Fitting a minibinder to a Helicobacter kinase

A protein surface that mixes greasy side chains with polar and charged ones sets a binder two tasks: it must cover the nonpolar patches closely, and it must compensate the polar groups that it takes away from water. Here that surface was a stretch of helices, strands and loops on 4-diphosphocytidyl-2-C-methyl-D-erythritol kinase from Helicobacter, and the binder had 71 residues.

Target sequence: MILDVFPKVNVFLKILGQDVLGYHHLVSRFCLVQGGLRDVMEVREGSGFALRGNFDCEIQQNTIYKAIISLKMMLSTQNKDARILDFLEIEVEKNIPTKAGLGGGSADAGVLLHALNRAYFDLRPEQLLCVAREVGADVSFFAMGCGSANVSGIGDCVMVYEEEELDFEIFTPEFSCETKRVYQAYDTWQKSQKHGIKKSSVEKSMIKDSKELSDIKSREILESFTRTSLNDLLAPALSEYPGLAEIEAGLGREWFFSGSGSSFFRIRRSDAHHCTQ

Starting binder: MDEEEDEEIKKMVERLKPFFEPFYNWGRKHFGFTDEDVVNFMVDMFDIPNEEVRERLRERFYEQLEELKSR

A model of the two together, with the target as the first chain:
């Protein structure tokens, strides 16, 4: 089978807090960006397992390999035959920039899980999400095979959101934004704001505002709010990456920030919404 | 708070406990994983930001692995 793997953007991303393990809890809208920017994955049955592509990591750290392992573990607990997984030859052409807020490190794994489940295993959605969560939080969105979702928890709770497909244009600066570094900058800012104040009232207000956004269609959100108000990671990213701050200052108000960066996106003024499917 | 961290770590270990033996056997058979490789892979699956928590989790997974090997 040949799979097109598309990036995502965050229409909004609001940080609710940090748990005792250090995970940040969030509410976000993920939207798939179907267009020319995609990875291409070929999956075929062969004489043994093989994973090839222009990867920048060791096999033990590859999210596709992690996805196969997690899927085997789930199938074992269900007493299902997983032997086909030992004979998959997987070849990936990676084109989605990694470390760019587009899900490039997670998209292939999630799409693979969705496709394998549909072809071979027919696991329930909640079981497939359990598989995806063990691979990575963002993998969960891509494993659902949907165009838009409200995402919560640490990125692992995915609720499909039915809306029109928006035609997004992506701009990725030549800067890479390390997600960990951006979150650390966020934490430093939050600690200075919360000095002497560990108040649930602040967190409750953030949760209430975020829930309101979850009920609004993405087009209306992007037409009604600023990029600074929609993405809690924008200010930290600009602080950590002064070169990104210069680029952001030159962008019009129609541009929005995805994830922890460095990518920006906007609704393209075109007839792409007439090309459904 | 250390007590809350310990409870969350226990929950993680209990969630993965049924998978330890299948994964250990599979990893060793197919990839020649050492005990260290198995433990590091299990810890890395969680992508935990806090390094001290990662080390405590690693200790707990070694305990699980030793228990498995003693059977």
């Amino acid at each position: 089978m040949i799979l097109d793997v598309f990036p995502k953007v965050n229409v909004f991303l609001k940080i609710l807090g940090q748990d005792v393990l250090g995970y940040h809890h969030l509410v976000s809208r993920f939207c798939l960006v179907q267009g020319g920017l995609r990875d291409v994955m070929e999956v075929r049955e062969g004489s043994g397992f093989a994973l090839r592509g222009n990867f920048d990591c060791e096999i033990q750290q590859n999210t596709i390999y992690k996805a196969i392992i997690s899927l085997k573990m789930m199938l074992s607990t269900q007493n299902k035959d997983a032997r086909i997984l030992d004979f998959l030859e997987i070849e990936v052409e990676k084109n989605i920039p990694t470390k760019a807020g587009l899900g490039g490190g997670s998209a292939d794994a999630g799409v693979l899980l969705h496709a394998l489940n549909r072809a071979y295993f027919d696991l329930r959605p909640e079981q497939l999400l359990c598989v995806a969560r063990e691979v990575g939080a963002d993998v969960s969105f891509f494993a659902m095979g949907c165009g838009s979702a409200n995402v919560s928890g640490i990125g692992d709770c995915v609720m499909v959101y039915e809306e029109e497909e928006l035609d997004f244009e992506i701009f990725t600066p030549e800067f890479s934004c390390e997600t960990k570094r951006v979150y650390q900058a966020y934490d430093t800012w939050q600690k200075s704001q919360k000095h002497g104040i560990k108040k649930s009232s602040v967190e409750k207000s953030m949760i209430k505002d975020s829930k309101e956004l979850s009920d609004i269609k993405s087009r209306e959100i992007l037409e009604s709010f600023t990029r600074t108000s929609l993405n809690d990671l924008l200010a930290p990213a600009l602080s950590e990456y002064p070169g990104l701050a210069e680029i952001e200052a030159g962008l019009g108000r129609e541009w929005f920030f995805s994830g922890s960066g460095s990518s920006f996106f906007r609704i393209r003024r075109s007839d792409a919404h007439h090309c459904t499917q | 708070m250390d007590e809350e961290e310990d409870e969350e770590i226990k929950k993680m270990v209990e969630r993965l406990k049924p998978f330890f033996e299948p994964f250990y056997n599979w990893g060793r058979k197919h990839f020649g994983f050492t005990d260290e490789d198995v433990v590091n892979f299990m810890v890395d699956m969680f992508d935990i930001p806090n390094e001290e928590v990662r080390e405590r989790l690693r200790e707990r997974f070694y305990e699980q692995l030793e228990e498995l090997k003693s059977r």

Every structure and outcome below reflects a computed view of the interface, and none was measured in a laboratory. Each variant was compared with the template, meaning the best design up to that point. Substitutions always refer to the binder. The starting design could not be placed on the target with confidence.

With R15W and G27H, both in the first helix, the binder was predicted to hold the target more tightly. It now had a defined position, with Trp15 against the target's Met73, and His27 both touching and hydrogen bonding to the target's Tyr65. A broad indole suits a flexible methionine, and histidine offers a ring and polar atoms where glycine has no side chain. The two shared the credit, and this variant became the template.

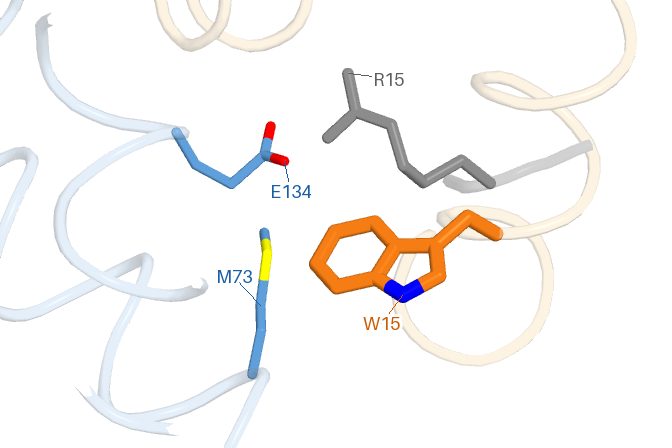
R15W near the target's Met73 and Glu134, with the old side chain gray, the new one orange and target residues blue. Here and below, any dashes link polar atoms that lie close in one sampled model; the text counts only contacts that most of the models share.

Applied to the template, P49Y strongly disfavored predicted binding. Pro49, in a binder loop, had rested on the target's Gly22 and Tyr23, whereas the tyrosine variant had no reliable placement. Proline is compact and stiffens a loop, so the substitution may have spoiled both the fit and the loop's shape. It was dropped.

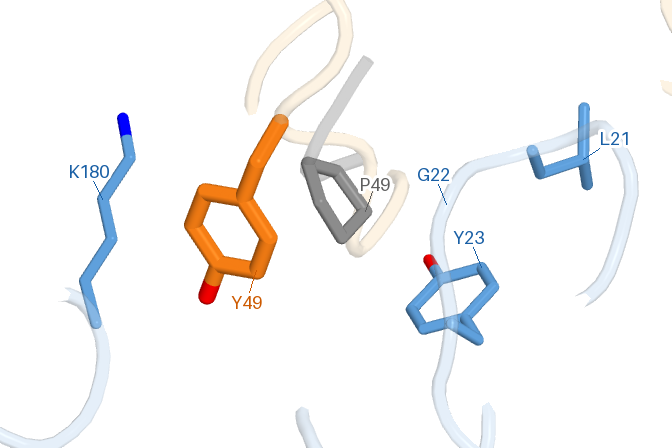
P49Y laid onto the earlier design's pose, with the target's Leu21, Gly22, Tyr23 and Lys180.

When F33W was applied, computed binding stayed about flat. Either ring, in the loop after the first helix, lay against the target's Gln60. Elsewhere the binder gained contacts with the target's Val20, Ile69 and Met73 but lost others, including the hydrogen bond from its Trp26 to the target's Tyr65. These shifts may have cancelled out, and Phe33 stayed.

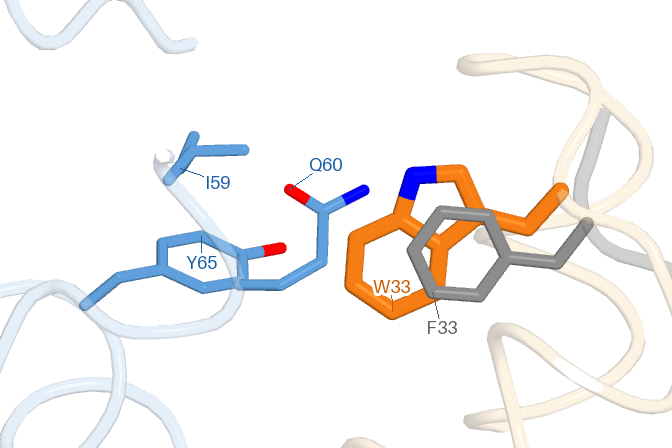
F33W beside the target's Ile59, Gln60 and Tyr65.

The variant carrying F31H and P49A was predicted to bind far more loosely. Phe31, in the first helix, had leaned on the target's Tyr65, and Pro49 on its Gly22 and Tyr23, but now the binder's position was uncertain. Histidine makes a greasy contact more polar, while alanine frees a backbone that proline restrains. Either could have done the damage, and neither was kept.

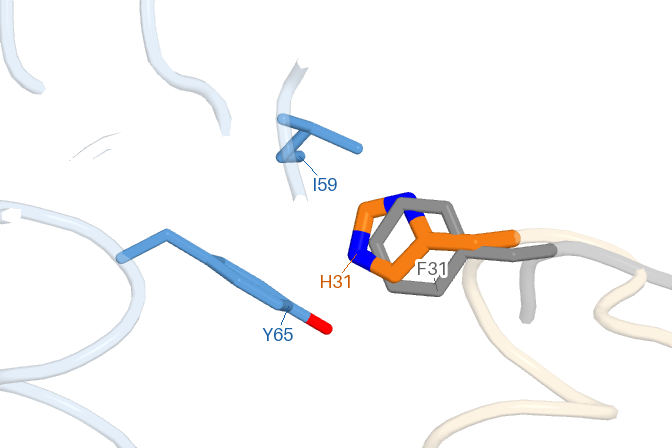
F31H with the target's Ile59 and Tyr65.

Applied together, E4F and F19W disfavored binding in the prediction. In the template's first helix, Glu4 had touched the target's Val20, and Phe19 its Met73, Ser76 and Thr77. The variant lacked a trustworthy pose. Perhaps one of the larger rings did not fit, though the pair could not show which, and both were discarded.

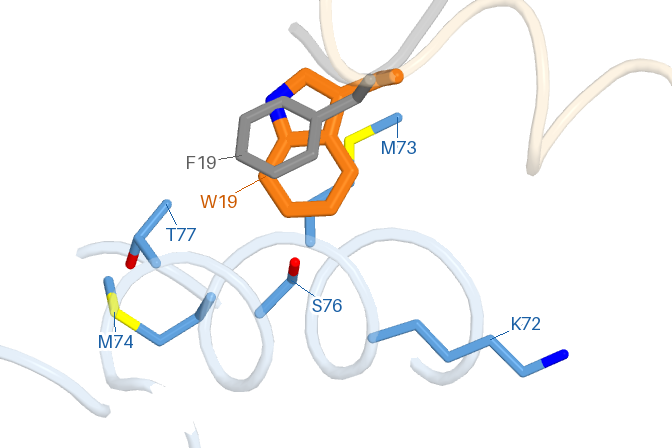
F19W among the target's Lys72, Met73, Met74, Ser76 and Thr77.

When W26S and H27G were introduced, predicted binding went down. Both original residues, neighbors in the first helix, had hydrogen bonded to the target's Tyr65, with His27 also lying against it and Trp26 reaching the target's Asp86. Without these rings the binder found no convincing seat. That suggested the pair helped anchor it, without separating their contributions, and the template kept both.

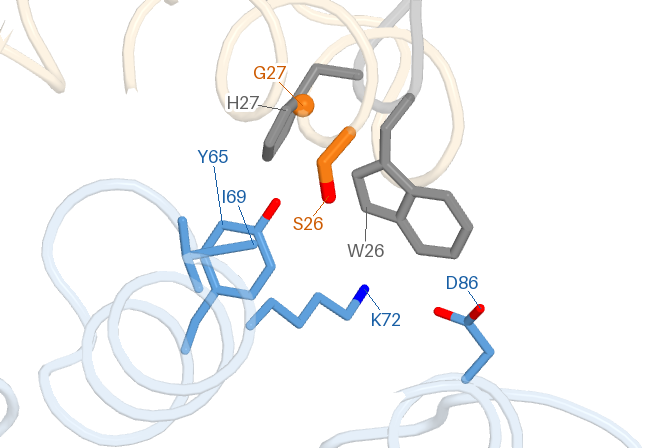
W26S and H27G with the target's Tyr65, Ile69, Lys72 and Asp86.

With W15D, the binder was expected to bind much like the template. Trp15 had covered the target's Met73, while Asp15 made no lasting contact. Other contacts shuffled: the binder's Phe19 traded the target's Thr77 for Lys72, and its Phe41 gained Ile69. The indole thus seemed dispensable in this template, hinting that His27 mattered more in the first variant. With nothing gained, Trp15 remained.

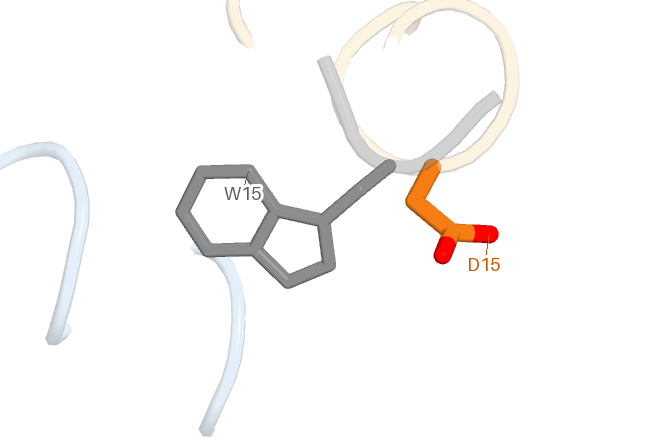
W15D, with the old binder laid onto the new pose and no target residue near enough to draw.

Applied to the template, F19H strongly favored predicted binding. Phe19 had touched the target's Met73, Ser76 and Thr77, whereas His19 kept only Met73, so the contacts alone did not explain the gain. A smaller, more polar ring plausibly sat better beside the serine and threonine hydroxyls, a reading also compatible with the earlier variant carrying tryptophan here. His19 entered the template.

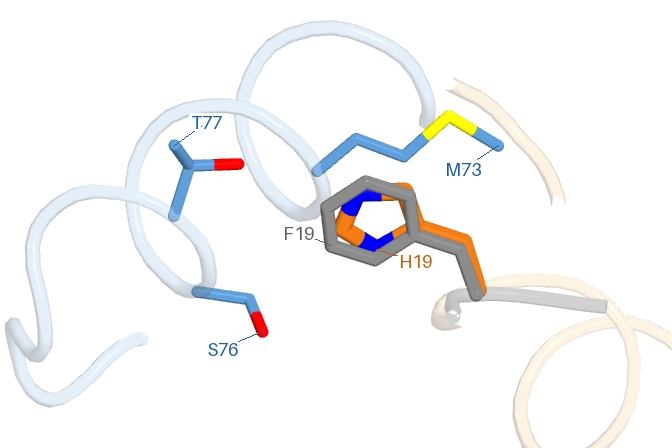
F19H next to the target's Met73, Ser76 and Thr77.

When E7A and H30K were made in the first helix, computed binding went up. Position 7 had no persistent contact before or after. His30 had none either, but Lys30 lay along the target's Phe49 and hydrogen bonded to its backbone. Lysine suits such a spot, with a hydrocarbon stem for the ring and an amino tip for a carbonyl. Alanine may also have steadied the helix, so the credit could not be divided. Both were carried forward.

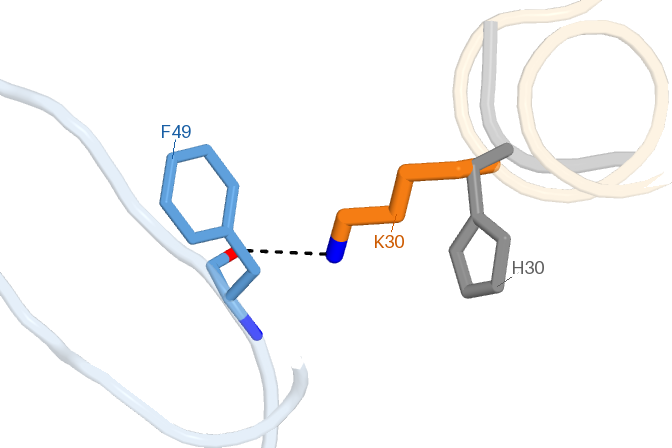
H30K beside the target's Phe49.

The F41W variant was predicted to bind much more loosely. Phe41, in the second helix, had nestled among the target's Gln60, Tyr65 and Lys66, and with tryptophan there the complex could no longer be modelled confidently. A space enclosed by those side chains probably had room for a phenyl ring but not an indole. Phe41 was retained.

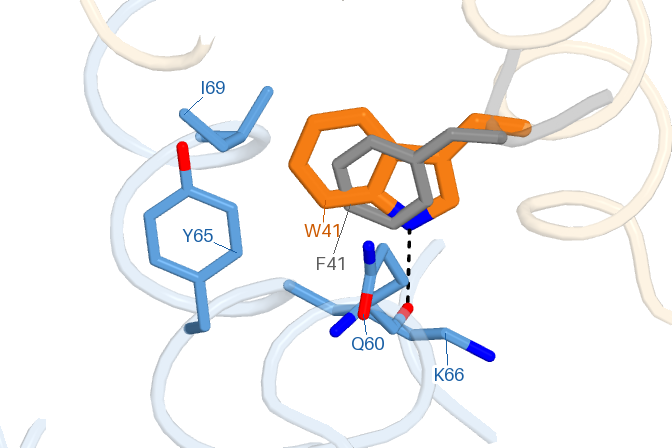
F41W among the target's Gln60, Tyr65, Lys66 and Ile69.

Applied together, W15H and I48G heavily disfavored computed binding. Trp15 had by now been touching the target's Met73 and Glu134, and the loop residue Ile48 its Leu21. The variant had no dependable placement. Since position 15 had tolerated aspartate, suspicion fell on the glycine, which removed a greasy contact and loosened the loop. The template had changed since then, however, so this remained an inference. Neither substitution was kept.

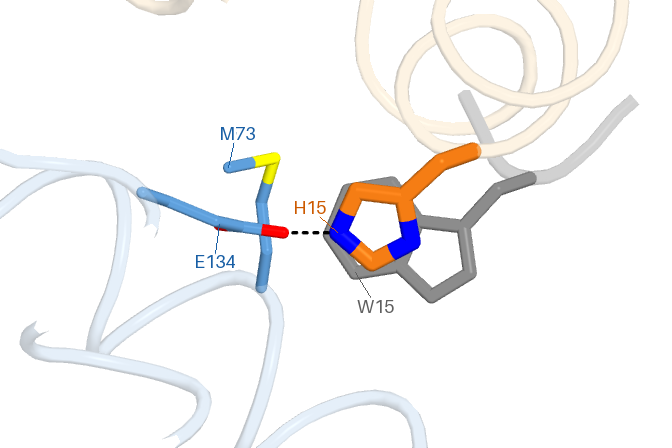
W15H with the target's Met73 and Glu134.

When F33Y and D44E were applied, predicted binding fell sharply. Tyr33 hydrogen bonded to the target's Gln60, where Phe33 had simply rested against it. Glu44, in the second helix, kept the backbone hydrogen bond that Asp44 had made to the target's Lys66, while the binder's Phe41 lost touch with that lysine. These modest changes did not account for so large a drop, but a new hydrogen bond was evidently no guarantee of improvement. The pair was set aside.

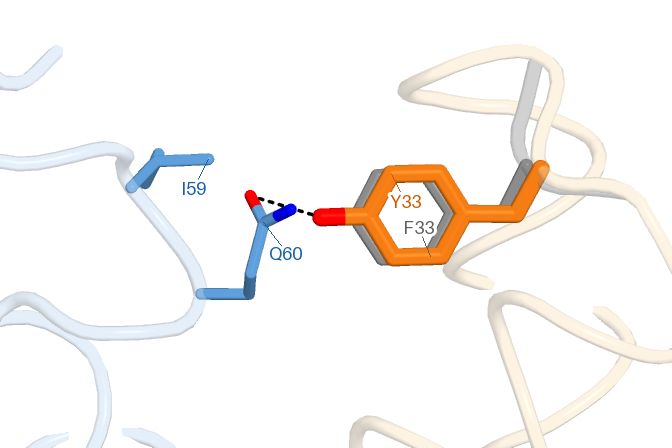
F33Y near the target's Ile59 and Gln60.

With M45F, the binder was expected to hold the target more loosely. Met45, in the second helix, had fitted against the target's Lys66, Ile69 and Ser70. Phe45 kept those contacts, reached the target's Glu134 and made a backbone hydrogen bond to Lys66, while the binder's Asp44 lost its own. The rigid ring may have nudged the helix where methionine could bend to fit. Met45 stayed.

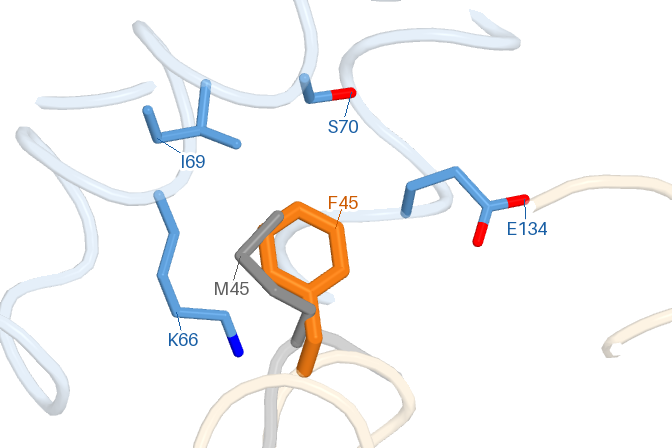
M45F with the target's Lys66, Ile69, Ser70 and Glu134.

Applied to the template, F46W and D47N were roughly neutral for predicted binding. At the end of the second helix, Trp46 preserved the backbone hydrogen bond from Phe46 to the target's Tyr23 and added contact with its Glu134. Asp47, in the following loop, had only grazed Tyr23. Asn47 bonded to it through the binder's backbone, and also hydrogen bonded to the target's Lys66 and the backbone of its Val135. Meanwhile the binder's Met12 left the target's Leu21. The new bonds may merely have replaced bonds to water, and the template was unchanged.

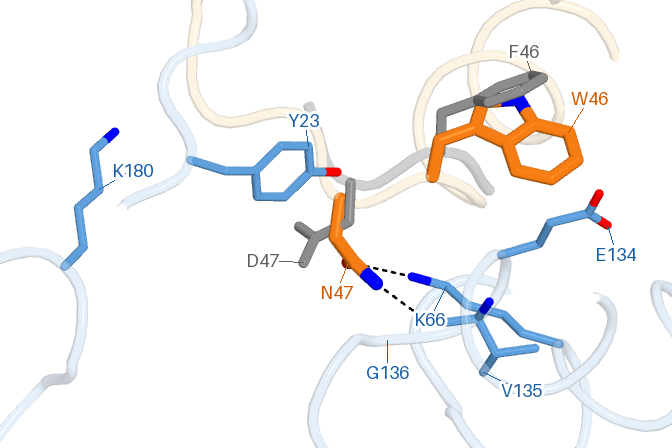
D47N and F46W with the target's Tyr23, Lys66, Glu134, Val135, Gly136 and Lys180.

When L16I was made in the first helix, computed binding rose. Leucine and isoleucine both touched the target's Met73, so the contacts offered no clear reason. Branching closer to the backbone may have given a better fit against the methionine. The substitution was kept.

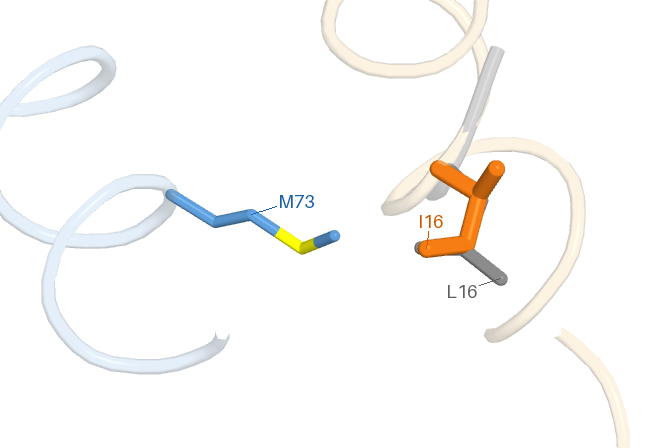
L16I against the target's Met73.

That variant was the best overall, carrying E7A, R15W, L16I, F19H, G27H and H30K. It had a confidently modelled interface and was predicted to bind far better than the starting design.

Final binder: MDEEEDAEIKKMVEWIKPHFEPFYNWHRKKFGFTDEDVVNFMVDMFDIPNEEVRERLRERFYEQLEELKSR

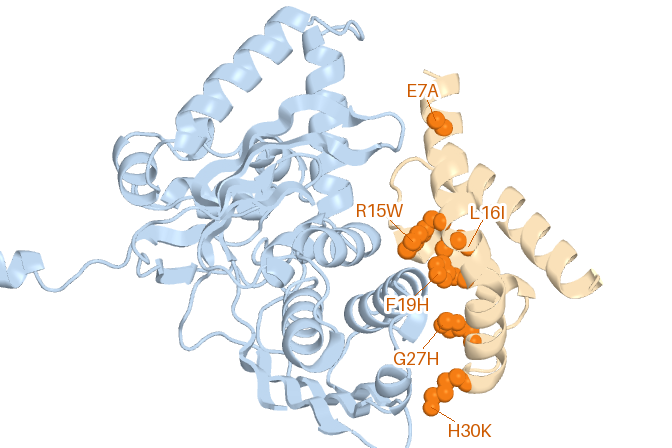
The whole final complex, with the target pale blue, the binder pale orange and side chains that differ from the start as orange spheres.

The predictions favored a binder that surrounded the target's Tyr65 and Met73. Around Tyr65 they favored hydrogen-bonding rings at binder positions 26 and 27 and phenylalanines at 31 and 41, with Lys30 reaching the target's Phe49 nearby. Around Met73 they favored isoleucine at 16 and, most clearly, a small polar histidine at 19, which in the final model also hydrogen bonded to the target's Thr77. Trp15 joined this cluster, although it had been replaceable earlier.

Elsewhere, the predictions favored a flexible methionine at binder position 45, against the target's Lys66, Ile69 and Ser70, and a loop with greasy Ile48 and rigid Pro49 along the target's Leu21, Gly22 and Tyr23. They argued against bulkier rings at 41, 45 and 49, against stripping the side chains from 26 and 27 together, and against assuming that extra hydrogen bonds would improve predicted binding.